Engineer: The target is the HicB-like antitoxin of toxin-antitoxin system domain-containing protein from the Patescibacteria group, possibly just one domain: MSKNVEYRIEYEIDKETAQVTATVPELNHVSSFGDSFAEAESNVKEAALGYLEMLAKTQHEVPKPAFQTEGTYLKLFIPKIA

The starting antibody Fv, numbered sequentially along each chain: VH: QVQLQESGPGLVKPSETLSLTCTVSGGPVIRPFVLWGWIRQPPGKGLEWIGSIDRFRITDYNPSLKSRVTISVDTSKNQFSLKMNSMTAADTAVYYCARMSAGEDEGEVERVYFVFDYWGQGTLVTVSS VL: QSALTQPPSVSGAPGQRVAISCTGSSANIGDGGFVHWYQQLPRTAPKLLIYGTSTRASGVPDRFSGSQSGTSASLVITGLQPEDEADYFCQSLDSSLDAEVFGTGTKVTVL

Computed backbone of the complex, before any changes:
């Protein structure tokens, strides 16, 4: 069975370049960027999955998601042994 | 259903390099939360992990073998490979390729780990002069 | 030289219970490590049996169970069947070696 985990995502726009930076604070502030919110989200999702894979390779604790009533959340699928 | 098949020479001369390939079918070799590994088993003996590679091509190797092992991925052929230099008679074994997939503990502390869930049939490699 | 030690063999009559120990250290099982178990039928590749210490892989009968305590783990087979005759290996991550380690293996014989 697969597990969904959700982590808060933060966006920042560079006024001069219009570049979007996405950050996931709960995952050691993994960050990435793109020319749009969708691109930045896609890139940071990849970085976040990579961080979780590194934790799995070393059997470290996965950060527990902290839900808040406000904010945007990144949804990640952790595929598992069926 | 994912399937793995080892291929390569069954006979290697001492001091030469072993080169094995694992062909993956039923799914892409590049996937999140999947690692690809090599394990060997000398005849009548136990299993020894050789190493693994992730989708970013980051490798981890058994420290006892690290100096002579290289694992790589070829996405165009959906394969991953093992090279092992300086072969000796002690390296005679059945060599397995395997997939590692994620599992999860739902105890007090959530942890994710990798485990070998699919194995190839194995290929015997004999090192002989 | 394995960081995980298992008895070389165990035996039981059909219907009986056998247990296979896997003795490790503070660097593997004792470091909050998970223990996985593989069944290897004669002349075949290993097959995942138990993962995450106690979770049965798909298709594995519930007469197989796993547990761990301290620096050791155990695989138990109840209701032993002739088809359970195989080699069994434990496996864990060792943090001092930064390596996956397999146990020495146990041959189960059904009498």

Analyst: All structures and binding effects here are computed, not measured.

Engineer: The first trial's edits, heavy I58P and Y113W with light S58R, would impair recognition. True?

Analyst: True, predicted recognition falls sharply. Originally, heavy Y113 rests against target Q59, while heavy I58 and light S58 only graze the target. The variant has no reliable pose, so the cause is unclear.

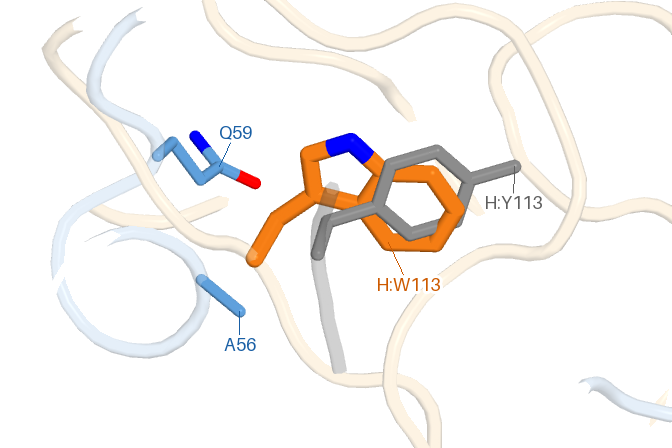
Heavy Y113W overlaid on the earlier pose near target A56 and Q59, with the old side chain gray, the new orange and the target blue. The close-ups each come from a single predicted structure, whose polar contacts are dashed; the text counts only contacts that most of the models share.

Engineer: Are heavy G103S and E110I neutral for binding?

Analyst: No, they are predicted to help, and this becomes the incumbent. Both sit in CDR-H3. Where glycine had no steady contact, heavy S103 touches target K80 and I81 and hydrogen-bonds to the I81 backbone. Heavy I110 gives up a salt bridge to target K3 but packs against K3 and V62, keeping its backbone bond to V62. Either edit could explain the gain.

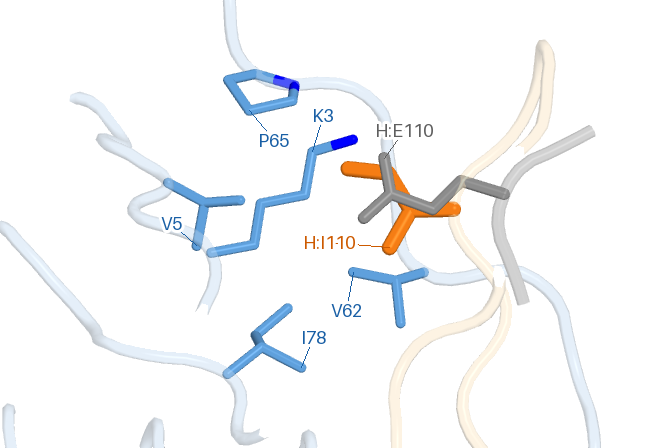
Heavy E110I with target K3, V62 and I78.

Engineer: Do heavy S103G, E106D and F114Y do anything to binding?

Analyst: Yes, they weaken it in the model. Heavy G103 loses the bond to target I81, and the shorter heavy D106 loses a salt bridge to target K80. Heavy Y114 adds a hydrogen bond to the target E53 backbone, apparently too little to compensate.

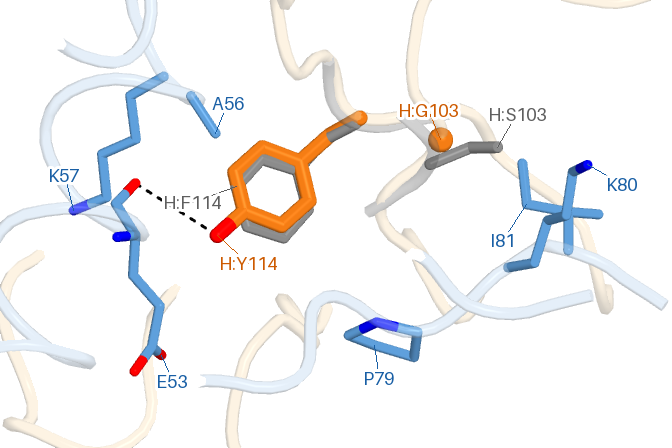
Heavy F114Y and S103G with target E53, K57 and I81.

Engineer: Heavy L35M and V115I would impair recognition. True?

Analyst: Not true; predicted recognition stays steady, and the incumbent remains. Heavy 35 still lies against target K57, and heavy 115 against target I81. Both spots seem to tolerate a similar hydrophobic side chain.

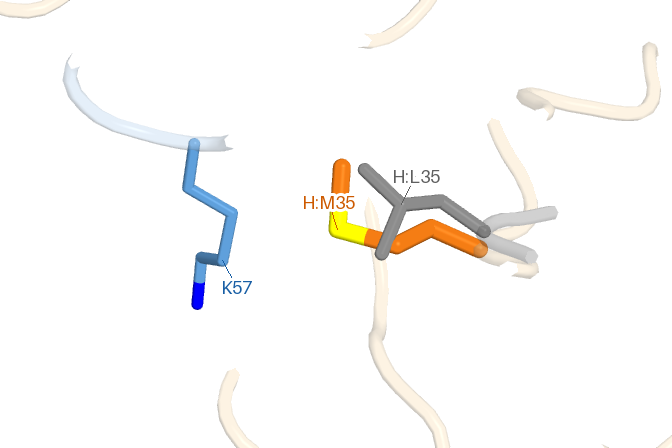
Heavy L35M with target K57.

Engineer: Is heavy A102M with light G33S and S95Y a neutral change?

Analyst: No, it is predicted to be beneficial, and all three carry forward. Heavy A102 hardly reached the target, whereas methionine spans target L52, E53 and A56 on the helix, plus P79. Light S33 gains a hydrogen bond to target Q59, and light Y95 newly packs against target T58 and bonds to its backbone. Filling unused space probably helps, though no single edit can be credited.

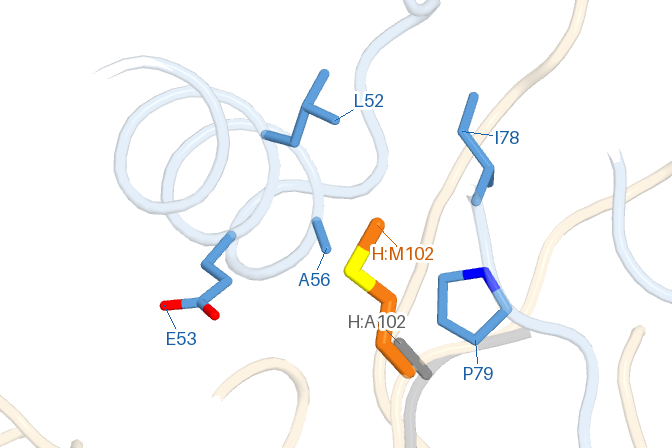
Heavy A102M with target L52, E53, A56 and P79.

Engineer: Do heavy P32S and E104F with light S33Y affect binding at all?

Analyst: Yes, predicted binding is much weaker. Heavy 32 makes little contact either way. Heavy 104 goes from touching target I78 and K80 to touching K3, V5 and I78, and light Y33 loses the bond to target Q59. The pose shifts and heavy M102 leaves the helix, perhaps because the new rings need too much room.

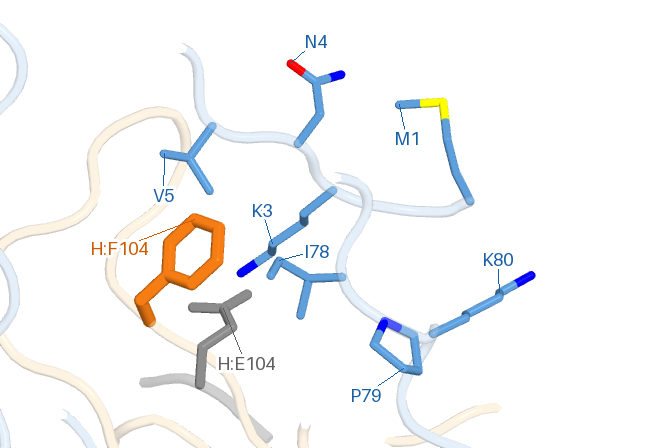
Heavy E104F with target K3, V5, I78 and K80.

Engineer: Heavy F56E and S103G would impair recognition. True?

Analyst: True, according to the prediction. In CDR-H2, heavy F56 covers target G50, where the lack of a side chain leaves room for a ring; glutamate finds no lasting partner. Heavy G103 again loses the bond to target I81.

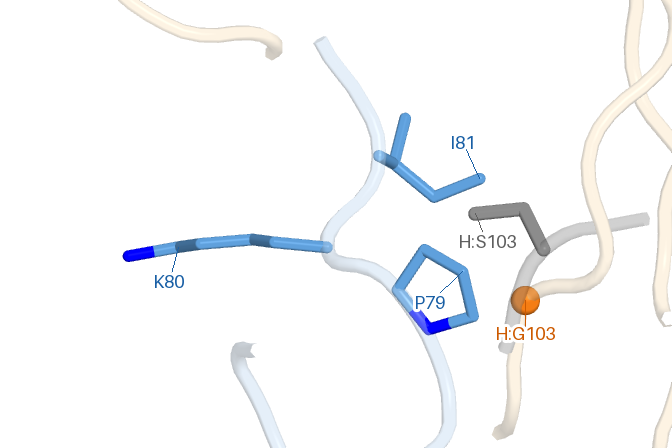
Heavy S103G with target P79, K80 and I81.

Engineer: Are heavy D60P and light F34M neutral?

Analyst: No, they are computed to be very detrimental. Light M34 keeps phenylalanine's contacts with target Q59, but heavy P60 loses the salt bridge to target K57. That makes proline, which also constrains the backbone, the likelier cause.

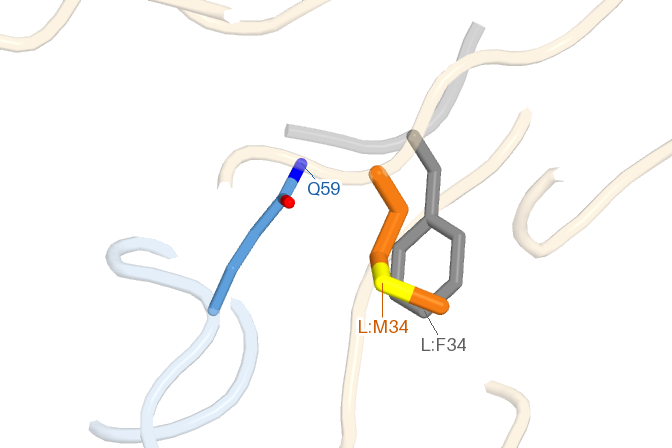
Light F34M with target Q59.

Engineer: Do heavy F33L and I110E with light Y95N change binding?

Analyst: Yes, the model has it weakening. In CDR-H1, heavy L33 keeps target L49 but no longer packs against E53 or P79. Heavy E110 trades packing for the old salt bridge to target K3, and light N95 lets go of target T58. The shared loss of packing may be the cost.

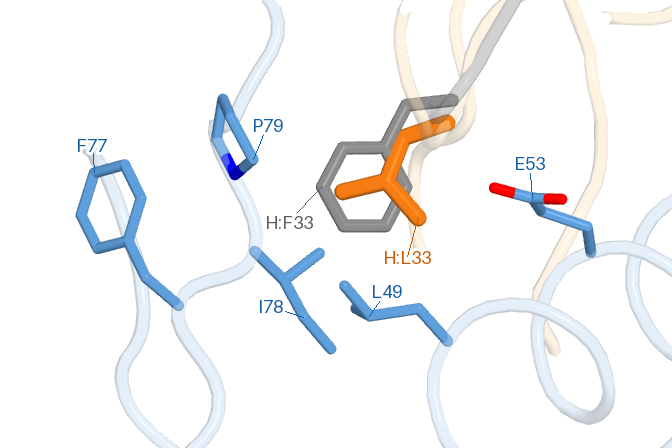
Heavy F33L with target L49, E53 and P79.

Engineer: Heavy I58Y and light Y95L would impair recognition. True?

Analyst: Not true; predicted recognition holds, and the incumbent stays. Heavy 58 only brushes target K57 either way. Light L95 loses the hydrogen bond but still packs against target T58, suggesting bulk matters more than the hydroxyl.

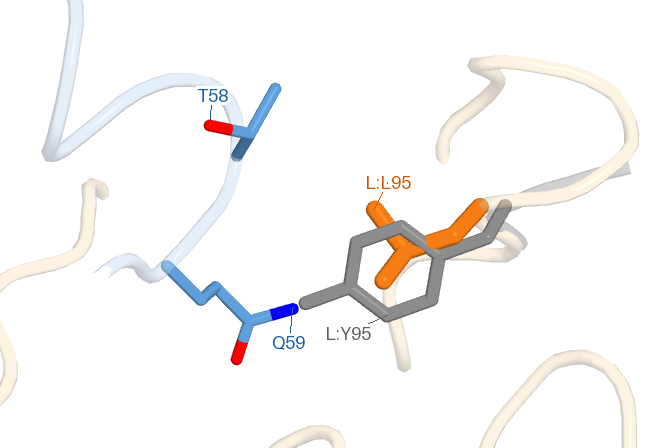
Light Y95L with target T58 and Q59.

Engineer: Are heavy L35E, S103G and I110E neutral?

Analyst: No, the predicted loss is large. Heavy E35 and E110 replace packing with salt bridges to target K57 and K3, while heavy G103 loses its bond to target I81. Charges must shed water to enter an interface, and these bridges may not repay that cost.

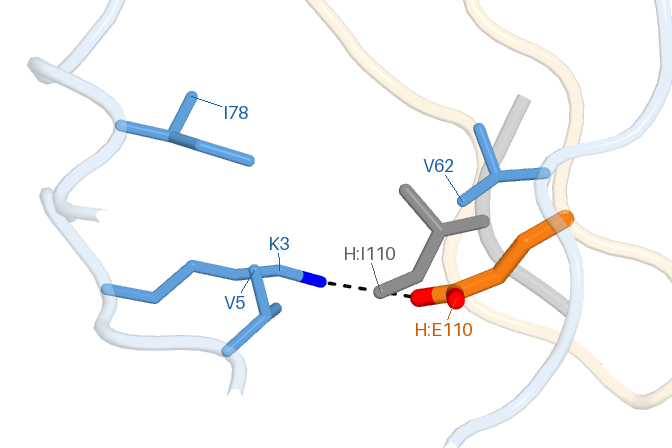
Heavy I110E with target K3, V62 and I78.

Engineer: Do heavy E104N, V109T and F114Y do anything to binding?

Analyst: Yes, they are predicted to strengthen it, giving a new incumbent. Heavy N104 keeps glutamate's packing on target I78 and hydrogen-bonds to the backbone of target M1 and P79. Heavy T109 adds a bond to target E61, and heavy Y114 one to the target E53 backbone, both retaining packing. Well-placed neutral polar groups seem to suit these sites, though F114Y also appeared in a losing trial and its own contribution is unknown.

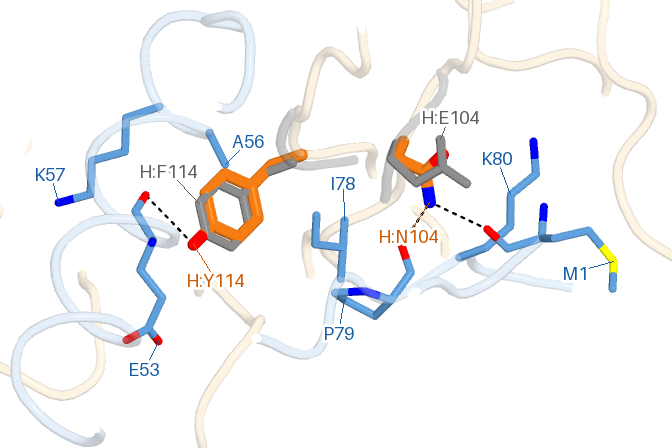
Heavy E104N and F114Y with target M1, E53, I78 and P79.

Engineer: Heavy Y113D with light Y51L and T55F would impair recognition. True?

Analyst: True, and severely, in the prediction. In the incumbent, heavy Y113 meets target Q59, framework residue light Y51 holds target K80 and I81, and light T55 skims K80. Losing both tyrosines may matter, but no dependable pose emerges to show it.

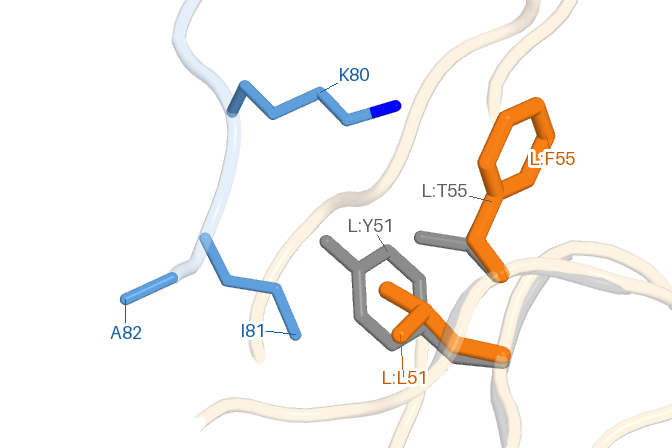
Light Y51L and T55F overlaid on the earlier pose near target K80, I81 and A82.

Engineer: Are heavy F33L and M102L with light Y95F neutral?

Analyst: Yes, about neutral in the model, so the incumbent stands. Heavy L33 loses target F77 but keeps L49 and P79. Heavy L102 loses target E53 but keeps L52, A56 and P79. Light F95 moves from target T58 to Q59. Sizeable hydrophobic replacements seem sufficient here.

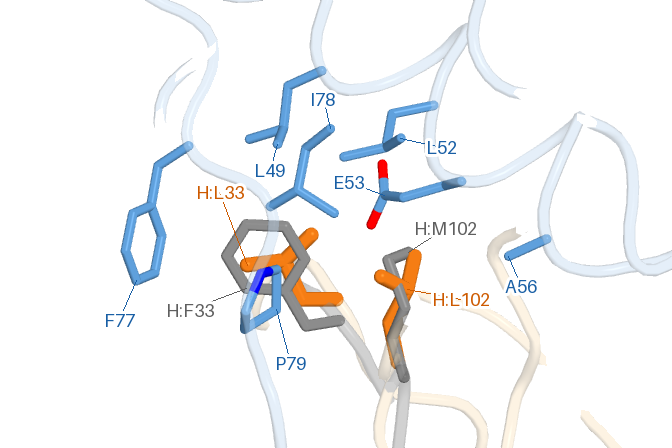
Heavy M102L and F33L with target L49, L52, A56 and P79.

Engineer: Do heavy R55H and V112L affect binding?

Analyst: Yes, predicted binding weakens. Heavy R55 forms salt bridges with target E46 and E53; the shorter, mostly uncharged histidine keeps only a hydrogen bond to E53. Heavy L112 swaps target L55 for I78 but stays well packed, so I suspect the lost charge.

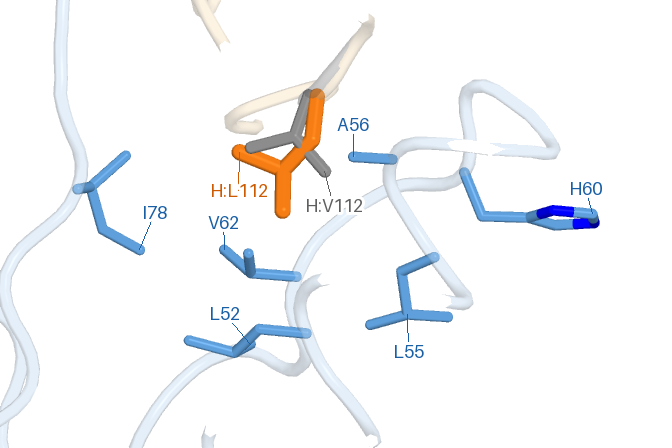
Heavy V112L with target L52, L55, V62 and I78.

Engineer: Heavy D60G, N104R and Y114R would impair recognition. True?

Analyst: True, predicted recognition drops steeply. Heavy G60 loses the bridge to target K57, and heavy R104 loses asparagine's hydrogen bonds. The antibody docks differently, with heavy R114 leaving the helix for target F67 through E70. Arginines may be unwelcome near target K57 and K80.

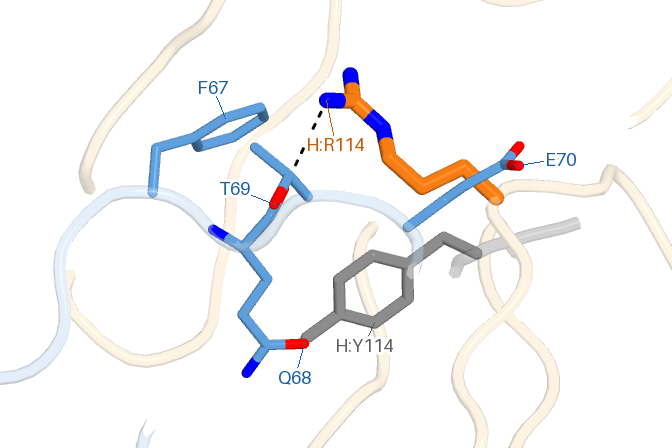
Heavy Y114R, with the old binder overlaid on the new pose, near target F67, Q68, T69 and E70.

Engineer: Which design is best overall?

Analyst: The incumbent, predicted to bind far better than the start. It carries heavy A102M, G103S, E104N, V109T, E110I and F114Y, with light G33S and S95Y: VH: QVQLQESGPGLVKPSETLSLTCTVSGGPVIRPFVLWGWIRQPPGKGLEWIGSIDRFRITDYNPSLKSRVTISVDTSKNQFSLKMNSMTAADTAVYYCARMSMSNDEGETIRVYYVFDYWGQGTLVTVSS VL: QSALTQPPSVSGAPGQRVAISCTGSSANIGDGSFVHWYQQLPRTAPKLLIYGTSTRASGVPDRFSGSQSGTSASLVITGLQPEDEADYFCQSLDYSLDAEVFGTGTKVTVL

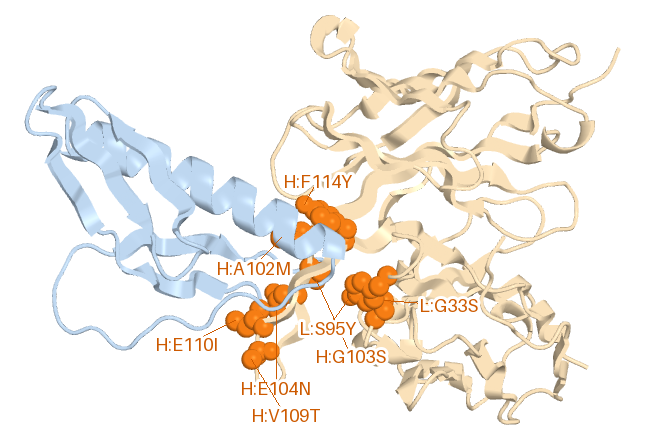
The final complex, target pale blue and binder pale orange, with side chains that differ from the start as orange spheres.

Engineer: What does this target want from a binder?

Analyst: The predictions favor hydrophobic side chains at heavy 33, 102, 110 and 112, covering target L49, L52, A56, V62, I78 and P79, with heavy F56 over target G50 and a bulky light 95 near target T58. They favor heavy R55 facing target E46 and E53, and heavy D54 and D60 facing target K57. Neutral hydrogen-bonding residues fit at heavy 103, 104, 109 and 114 and light 33.

They argue against glycine at heavy 103, glutamate at heavy 35, 56 or 110, phenylalanine or arginine at heavy 104, and replacing heavy D60, heavy Y113 or light Y51. Since every trial combines edits, each preference is an inference.